# Fitting an antibody to a charged, helical face of a DUF6429 protein

How do you grip a surface where acids and bases sit right beside oily side chains? That is the problem on this DUF6429 domain-containing protein. The site is mostly helical, and a binder has to cover its aromatics and leucines while finding partners for its glutamates and arginines.

Target: MEADDDKVDAAILGLLWLTLHDGRRAWKGFDWDALDRLHRKGLIDAPANRNKSVVLTDEGLHRSEEFFRALFARPET

Starting antibody Fv: VH: QVQLQQPGSELVRPGASVKLSCKASGYSLTMFIVHWVKQRPGQGLEWIGNIIPVVGITNYNEKFKRKATLTVDTSSNTAYMELSSLTSEDSAVYFCTVGALKYWGQGTSVTVSS VL: DVVMTQTPLSLPVSLGDQASISCRSSQSSLFFNGVDSLHWYLQKPGQSPKLLIYKASNRDSGVPDRFSGSGSGTDFTLKISRVEAEDLGVYFCSQTRGITTTFGGGTKLEIK

The predicted pose of the binder on its target:
Amino acid sequence: MEADDDKVDAAILGLLWLTLHDGRRAWKGFDWDALDRLHRKGLIDAPANRNKSVVLTDEGLHRSEEFFRALFARPET
Amino acid sequence: QVQLQQPGSELVRPGASVKLSCKASGYSLTMFIVHWVKQRPGQGLEWIGNIIPVVGITNYNEKFKRKATLTVDTSSNTAYMELSSLTSEDSAVYFCTVGALKYWGQGTSVTVSS
Amino acid sequence: DVVMTQTPLSLPVSLGDQASISCRSSQSSLFFNGVDSLHWYLQKPGQSPKLLIYKASNRDSGVPDRFSGSGSGTDFTLKISRVEAEDLGVYFCSQTRGITTTFGGGTKLEIK
Repeated sequence: MEADDDKVDAAILGLLWLTLHDGRRAWKGFDWDALDRLHRKGLIDAPANRNKSVVLTDEGLHRSEEFFRALFARPET
Repeated sequence: QVQLQQPGSELVRPGASVKLSCKASGYSLTMFIVHWVKQRPGQGLEWIGNIIPVVGITNYNEKFKRKATLTVDTSSNTAYMELSSLTSEDSAVYFCTVGALKYWGQGTSVTVSS
Repeated sequence: DVVMTQTPLSLPVSLGDQASISCRSSQSSLFFNGVDSLHWYLQKPGQSPKLLIYKASNRDSGVPDRFSGSGSGTDFTLKISRVEAEDLGVYFCSQTRGITTTFGGGTKLEIK
């Protein structure tokens, strides 16, 4: 039973929004293969092994919020 | 980068339904959220709703829950919006947009005419 | 429900003037990570909206630096430092709260 990569990548992109700091940095605590896929999609800069954070591209910053809201935000009334 | 193609116009009768298409090229819709926006002539923009293809979830503006139905066909990379029970109030330009409302189709002008 | 109010409704200017457009929301756009979900668009006649400024103050790629966005929470401003003929059209702000997006009513920038 294998994870659905598209669902994993969407979830991780949304969770990067949750930990956003210093403009476009987010905490790096996710699967390396998923981060590599997000990088190849142009959503984050190349993740360096020694950094504790990743840098969102303009596209990644813009799209991470809507994935967080779509997947993880509590419904607002 | 990603490009969205919509038909230019649709002429439909009151009481009928219409299904509007939004074909994406350049990138798969699976990592996008597709939004639909209404603009009546000379008026502002109204958000209709969105669909998240990766999980198959749809969200609607309350005003449009009984009017619009959103779907995506991932094999054709095309999003659809069906508008039902058409009235003259539905005459408008309808846009699809992705990338958190950054990339827009050119819009489909729907005219509801008896 | 979110109410977005743009002022002015119409803004006649001469070429080279500075222009300032206001967007006010009935509810804060600020997310707890410190980022506002407030965006600015230009729609030219017969065209779809074009993103100018995202998340209050970030210019989209290719947008001239004469455009700037400022503000946080409920009050936001778009400024054009020197209006050019190509800037003519209707400007909209938008805000996302939860899963819902709301647009402002628009401001028509006209060359007098």

All the structures and outcomes here are computed: a structure prediction model's assessment of the interface decides each result, with no assay behind it.

HC and LC mark the antibody's heavy and light chains, each numbered sequentially. At the start, HC lies across target D6 to A10 and E59 to L71, while LC covers target W17, L18 and F68 and meets E65, R69 and E76. Each round tests a swap against the reference, the best design so far.

## Round 1: HC T30->R

With HC T30->R, in CDR-H1, the ranking stays about level. Threonine only grazes target D6, whereas arginine forms salt bridges with target D4 and D6. But it also sits near the positive target K7, and the CDR-H3 backbone loses its hydrogen bonds to target H62. Those costs may cancel the gain, and we keep threonine.

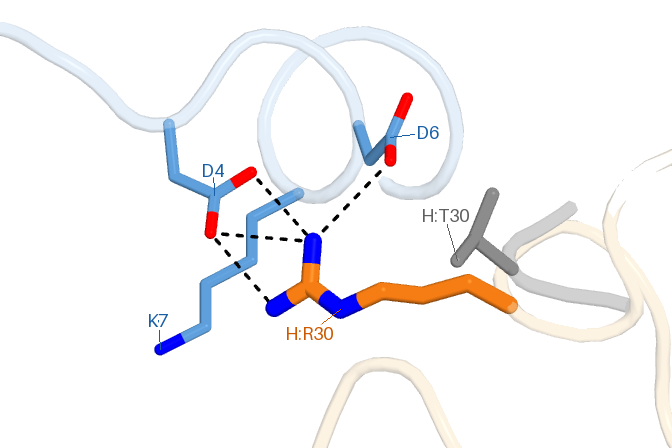
HC T30->R beside target D4, D6 and K7, with the old side chain gray, the new one orange and target residues blue. Only one of the repeated predictions is pictured each time, with dashes for its possible hydrogen bonds; the text follows the consensus of the predictions, so the two can differ.

## Round 2: HC A100->S

HC A100->S leaves computed binding essentially unchanged. This CDR-H3 alanine touches target H62 and E66 and hydrogen-bonds to both through its backbone. Serine keeps the H62 packing and the E66 bond, but its hydroxyl finds no target partner. Alanine stays.

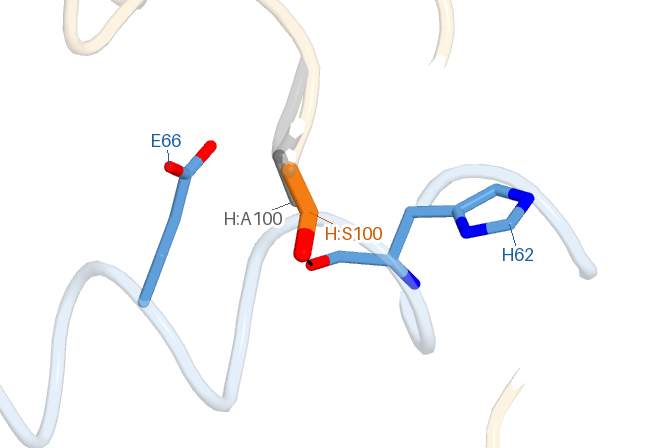
HC A100->S with target H62 and E66.

## Round 3: LC Y54->W

LC Y54->W, a framework swap, ranks better. Tyrosine hydrogen-bonds to target D58 and leans on H62. Tryptophan gives up that bond and lies against target D58, L61 and H62, while HC K102 gains a salt bridge to target E59. A broad ring covering the helix seems to be worth more than an exposed hydrogen bond. This becomes the reference.

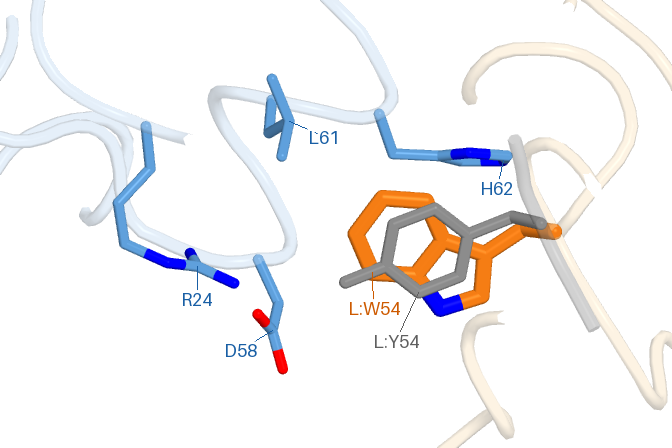
LC Y54->W with target R24, D58, L61 and H62.

## Round 4: HC V54->W

For HC V54->W, in CDR-H2, the predicted effect is negative. Valine rests against target D6 and K7. Tryptophan keeps K7 and reaches target A10 and F67, but it leaves D6, and neighbouring HC V55 comes off target L71. The bulky ring probably unsettles the loop, so valine remains.

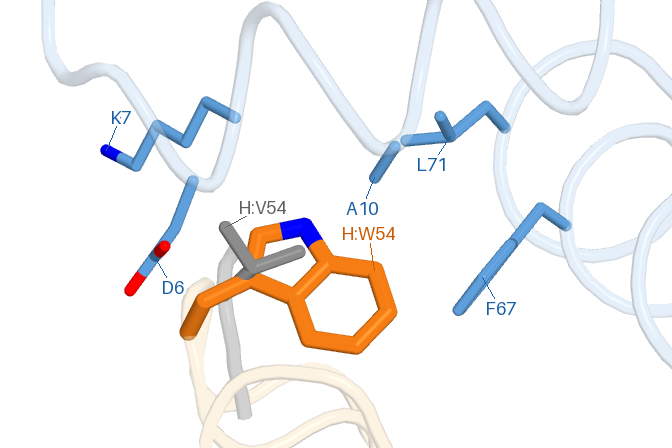
HC V54->W among target D6, K7, A10, F67 and L71.

## Round 5: LC N33->K

LC N33->K is predicted to boost binding. In CDR-L1, asparagine hydrogen-bonds to the backbone of target W17 and touches W17 and L20. Lysine bonds to the backbone of target L18 instead, still touching L20. Notice that no salt bridge appears. The longer, flexible side chain may simply reach an exposed carbonyl more comfortably. We carry it forward alongside LC W54.

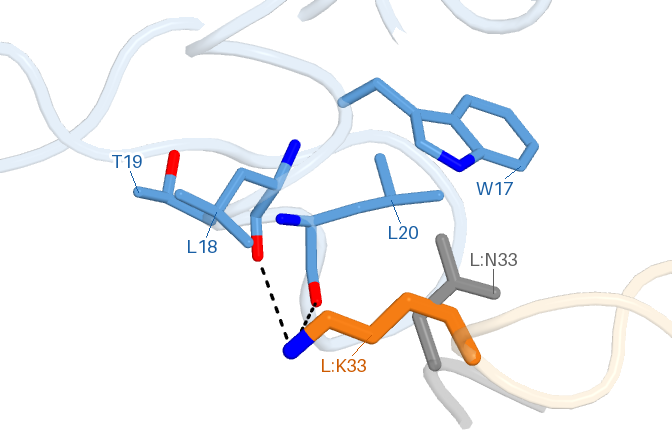
LC N33->K near target W17, L18, T19 and L20.

## Round 6: HC G99->T

Computed binding goes up with HC G99->T, in CDR-H3. Glycine offers only a backbone hydrogen bond to target H62. Threonine hydrogen-bonds to target E59 and nestles against E59, H62 and R63. The backbone bonds from HC 99 and 100 to H62 disappear, and HC I52 shifts from target A70 to F67. A compact polar side chain plausibly fills space that glycine leaves empty, and it joins the reference.

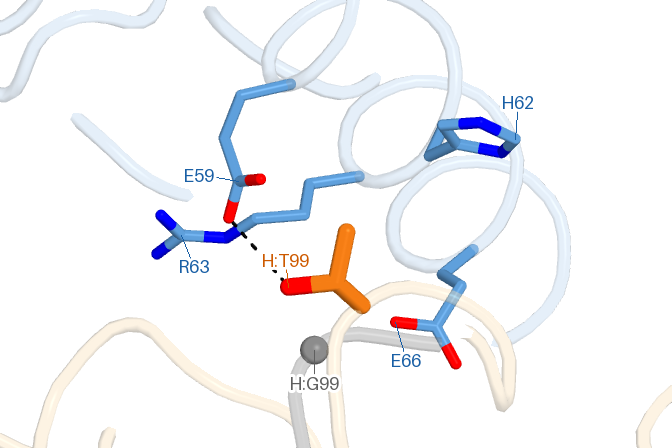
HC G99->T with target E59, H62, R63 and E66.

## Round 7: HC A100->P

HC A100->P is inferior by the score. Proline touches target H62 and E66, but alanine's backbone hydrogen bond to E66 is gone. Proline has no amide hydrogen to donate, and it restricts the loop's shape. Serine kept that bond without penalty, so its loss is a likely cause. We retain alanine.

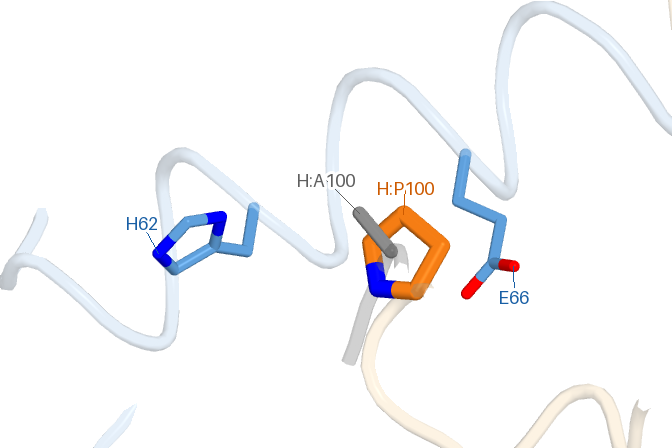
HC A100->P against target H62 and E66.

## Round 8: LC F31->H

The predicted effect of LC F31->H is neutral. This CDR-L1 phenylalanine sits among target W17, F68, R69 and A73, while the more polar histidine makes no lasting contact with the target. You might expect a penalty, and the contacts don't explain its absence. The reference is unchanged.

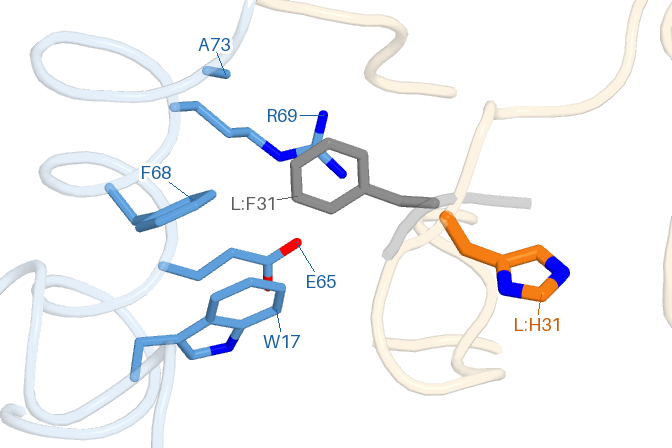
LC F31->H with target W17, E65, F68, R69 and A73.

## Round 9: HC T99->H

HC T99->H ranks far worse. Histidine keeps threonine's hydrogen bond to target E59 and its packing with E59, H62 and R63, and even adds a bond to R63. Next door, however, HC A100 loses its packing with target H62. The ring may be too large for this spot, though the contacts alone hardly account for so steep a fall. Threonine stays.

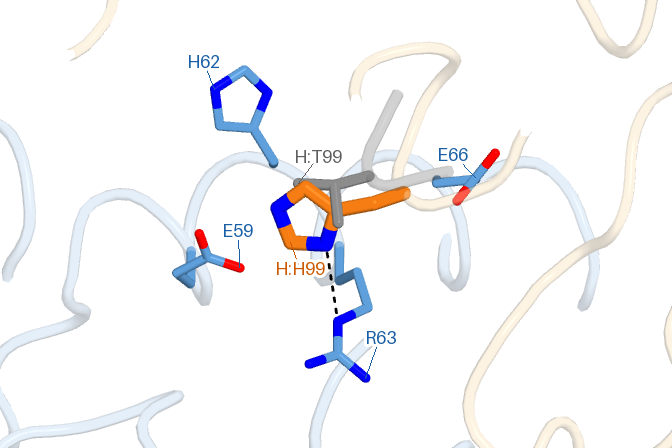
HC T99->H among target E59, H62, R63 and E66.

## Round 10: LC I99->V

Shortening a CDR-L3 side chain with LC I99->V makes no clear difference to the ranking. Isoleucine lies against target R69 and A70, and valine only brushes them. That packing apparently contributes little, but there is no gain to adopt.

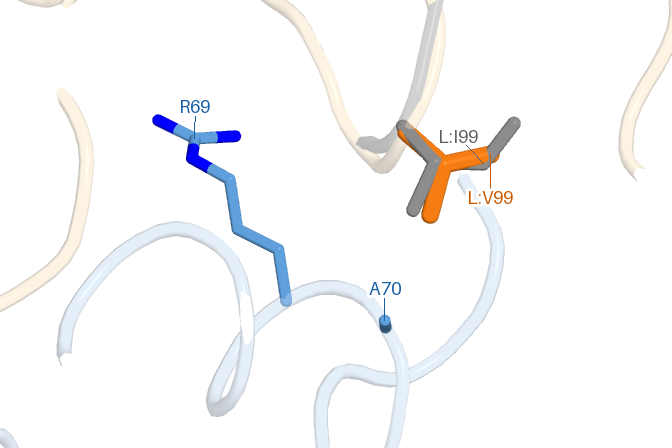
LC I99->V beside target R69 and A70.

## Round 11: LC G98->W

LC G98->W, also in CDR-L3, comes out about even by the score. Tryptophan preserves glycine's backbone hydrogen bond to target R69, adds bonds to the backbone of R69 and A73, and spreads over A73, P75 and E76. Meanwhile, LC S37 loses its bond to target R69. That loss may offset the additions, or the target's tail may be too mobile to reward them. Glycine remains.

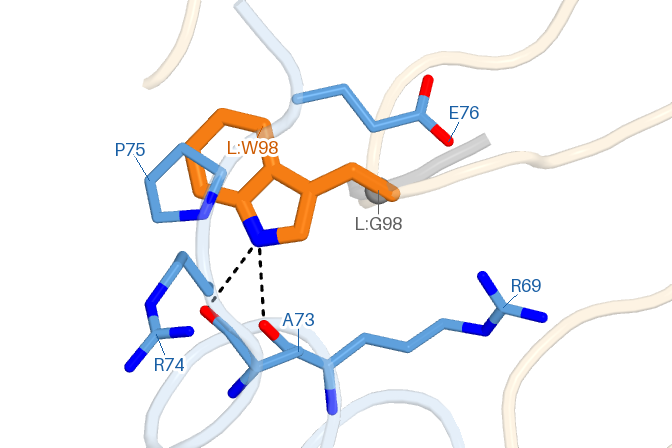
LC G98->W with target R69, A73, R74, P75 and E76.

## Round 12: LC F32->L

Computed binding holds steady with LC F32->L, in CDR-L1. Phenylalanine touches target W17 and L18, whereas leucine touches W17 and F68. Either hydrophobic side chain seems able to cover this patch, and we keep phenylalanine.

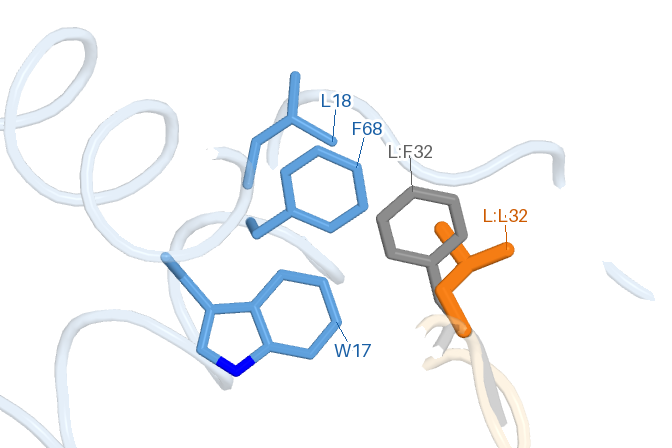
LC F32->L with target W17, L18 and F68.

## Round 13: LC F31->Y

LC F31->Y ranks about the same as the reference. Tyrosine leaves phenylalanine's place among target W17, F68, R69 and A73 and touches E76 instead, while LC S37 loses its bond to target R69. As with histidine, leaving the patch carries no clear cost. The swap is set aside.

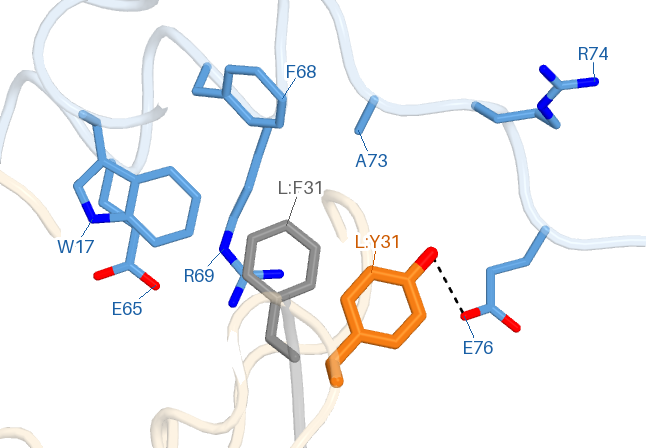
LC F31->Y with target W17, E65, F68, R69, A73, R74 and E76.

## Round 14: LC F31->W

LC F31->W is predicted neither to boost nor to diminish binding. Tryptophan meets the same target residues as phenylalanine: W17, F68, R69 and A73. Since histidine, tyrosine and tryptophan all tie, the ranking seems insensitive to which ring sits here. Phenylalanine stays.

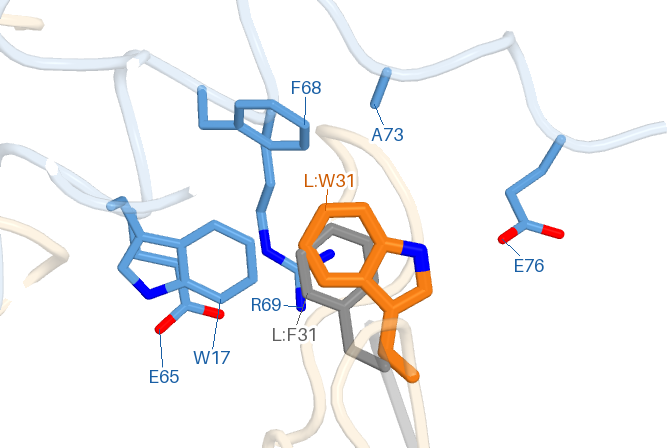
LC F31->W with target W17, E65, F68, R69, A73 and E76.

## Round 15: HC F32->Y

For HC F32->Y, in CDR-H1, the predicted effect is negligible. Both rings lie against target R63, and the added hydroxyl makes no hydrogen bond to the target. The shared ring presumably does the work, and the reference stands.

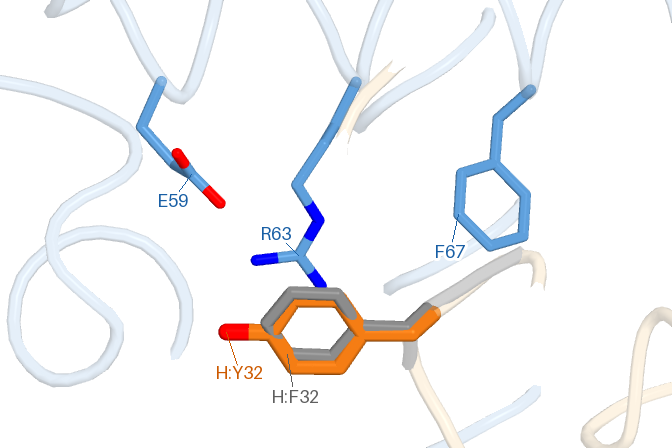
HC F32->Y near target E59, R63 and F67.

## The resulting design: LC Y54->W / LC N33->K / HC G99->T

The best design overall is the reference from round 6. It ranks far better than the start, and its interface is predicted with confidence.

Final Fv: VH: QVQLQQPGSELVRPGASVKLSCKASGYSLTMFIVHWVKQRPGQGLEWIGNIIPVVGITNYNEKFKRKATLTVDTSSNTAYMELSSLTSEDSAVYFCTVTALKYWGQGTSVTVSS VL: DVVMTQTPLSLPVSLGDQASISCRSSQSSLFFKGVDSLHWYLQKPGQSPKLLIWKASNRDSGVPDRFSGSGSGTDFTLKISRVEAEDLGVYFCSQTRGITTTFGGGTKLEIK

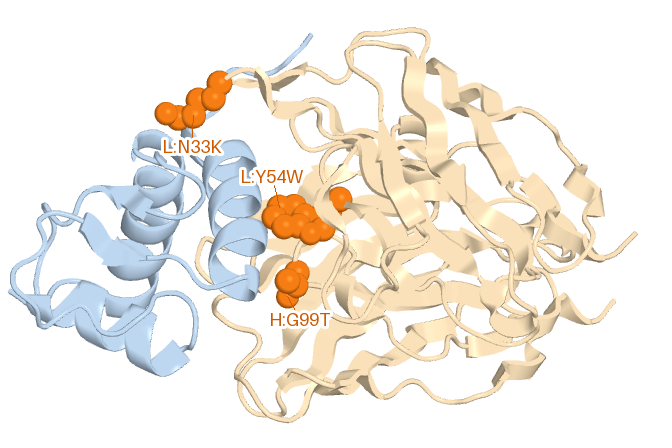
The whole final complex, with the target pale blue, the binder pale orange and the side chains that differ from the start as orange spheres.

## What this target wants from a binder

The predictions favor a close fit along the target helix from E59 to E66. That means a broad aromatic at LC 54 over target L61 and H62, and a compact threonine at HC 99 bonding to target E59. HC 100 suits a small residue whose backbone can bond to target E66. Farther out, lysine is favored at LC 33, reaching the target backbone at L18 and L20.

Around these, HC I33, I52, V54 and V55 cover target F67 and L71. HC H35 pairs with target E66, LC K55 with E65, and LC S37 with R69. Of these supporting positions, only HC 54 is tested.

The predictions argue against histidine at HC 99, proline at HC 100 and tryptophan at HC 54. They are indifferent to the swaps tried at HC 30 and 32 and at LC 31, 32, 98 and 99. On this surface, extra contacts alone do not earn a better rank, and the favored side chains appear to be those that suit the space available.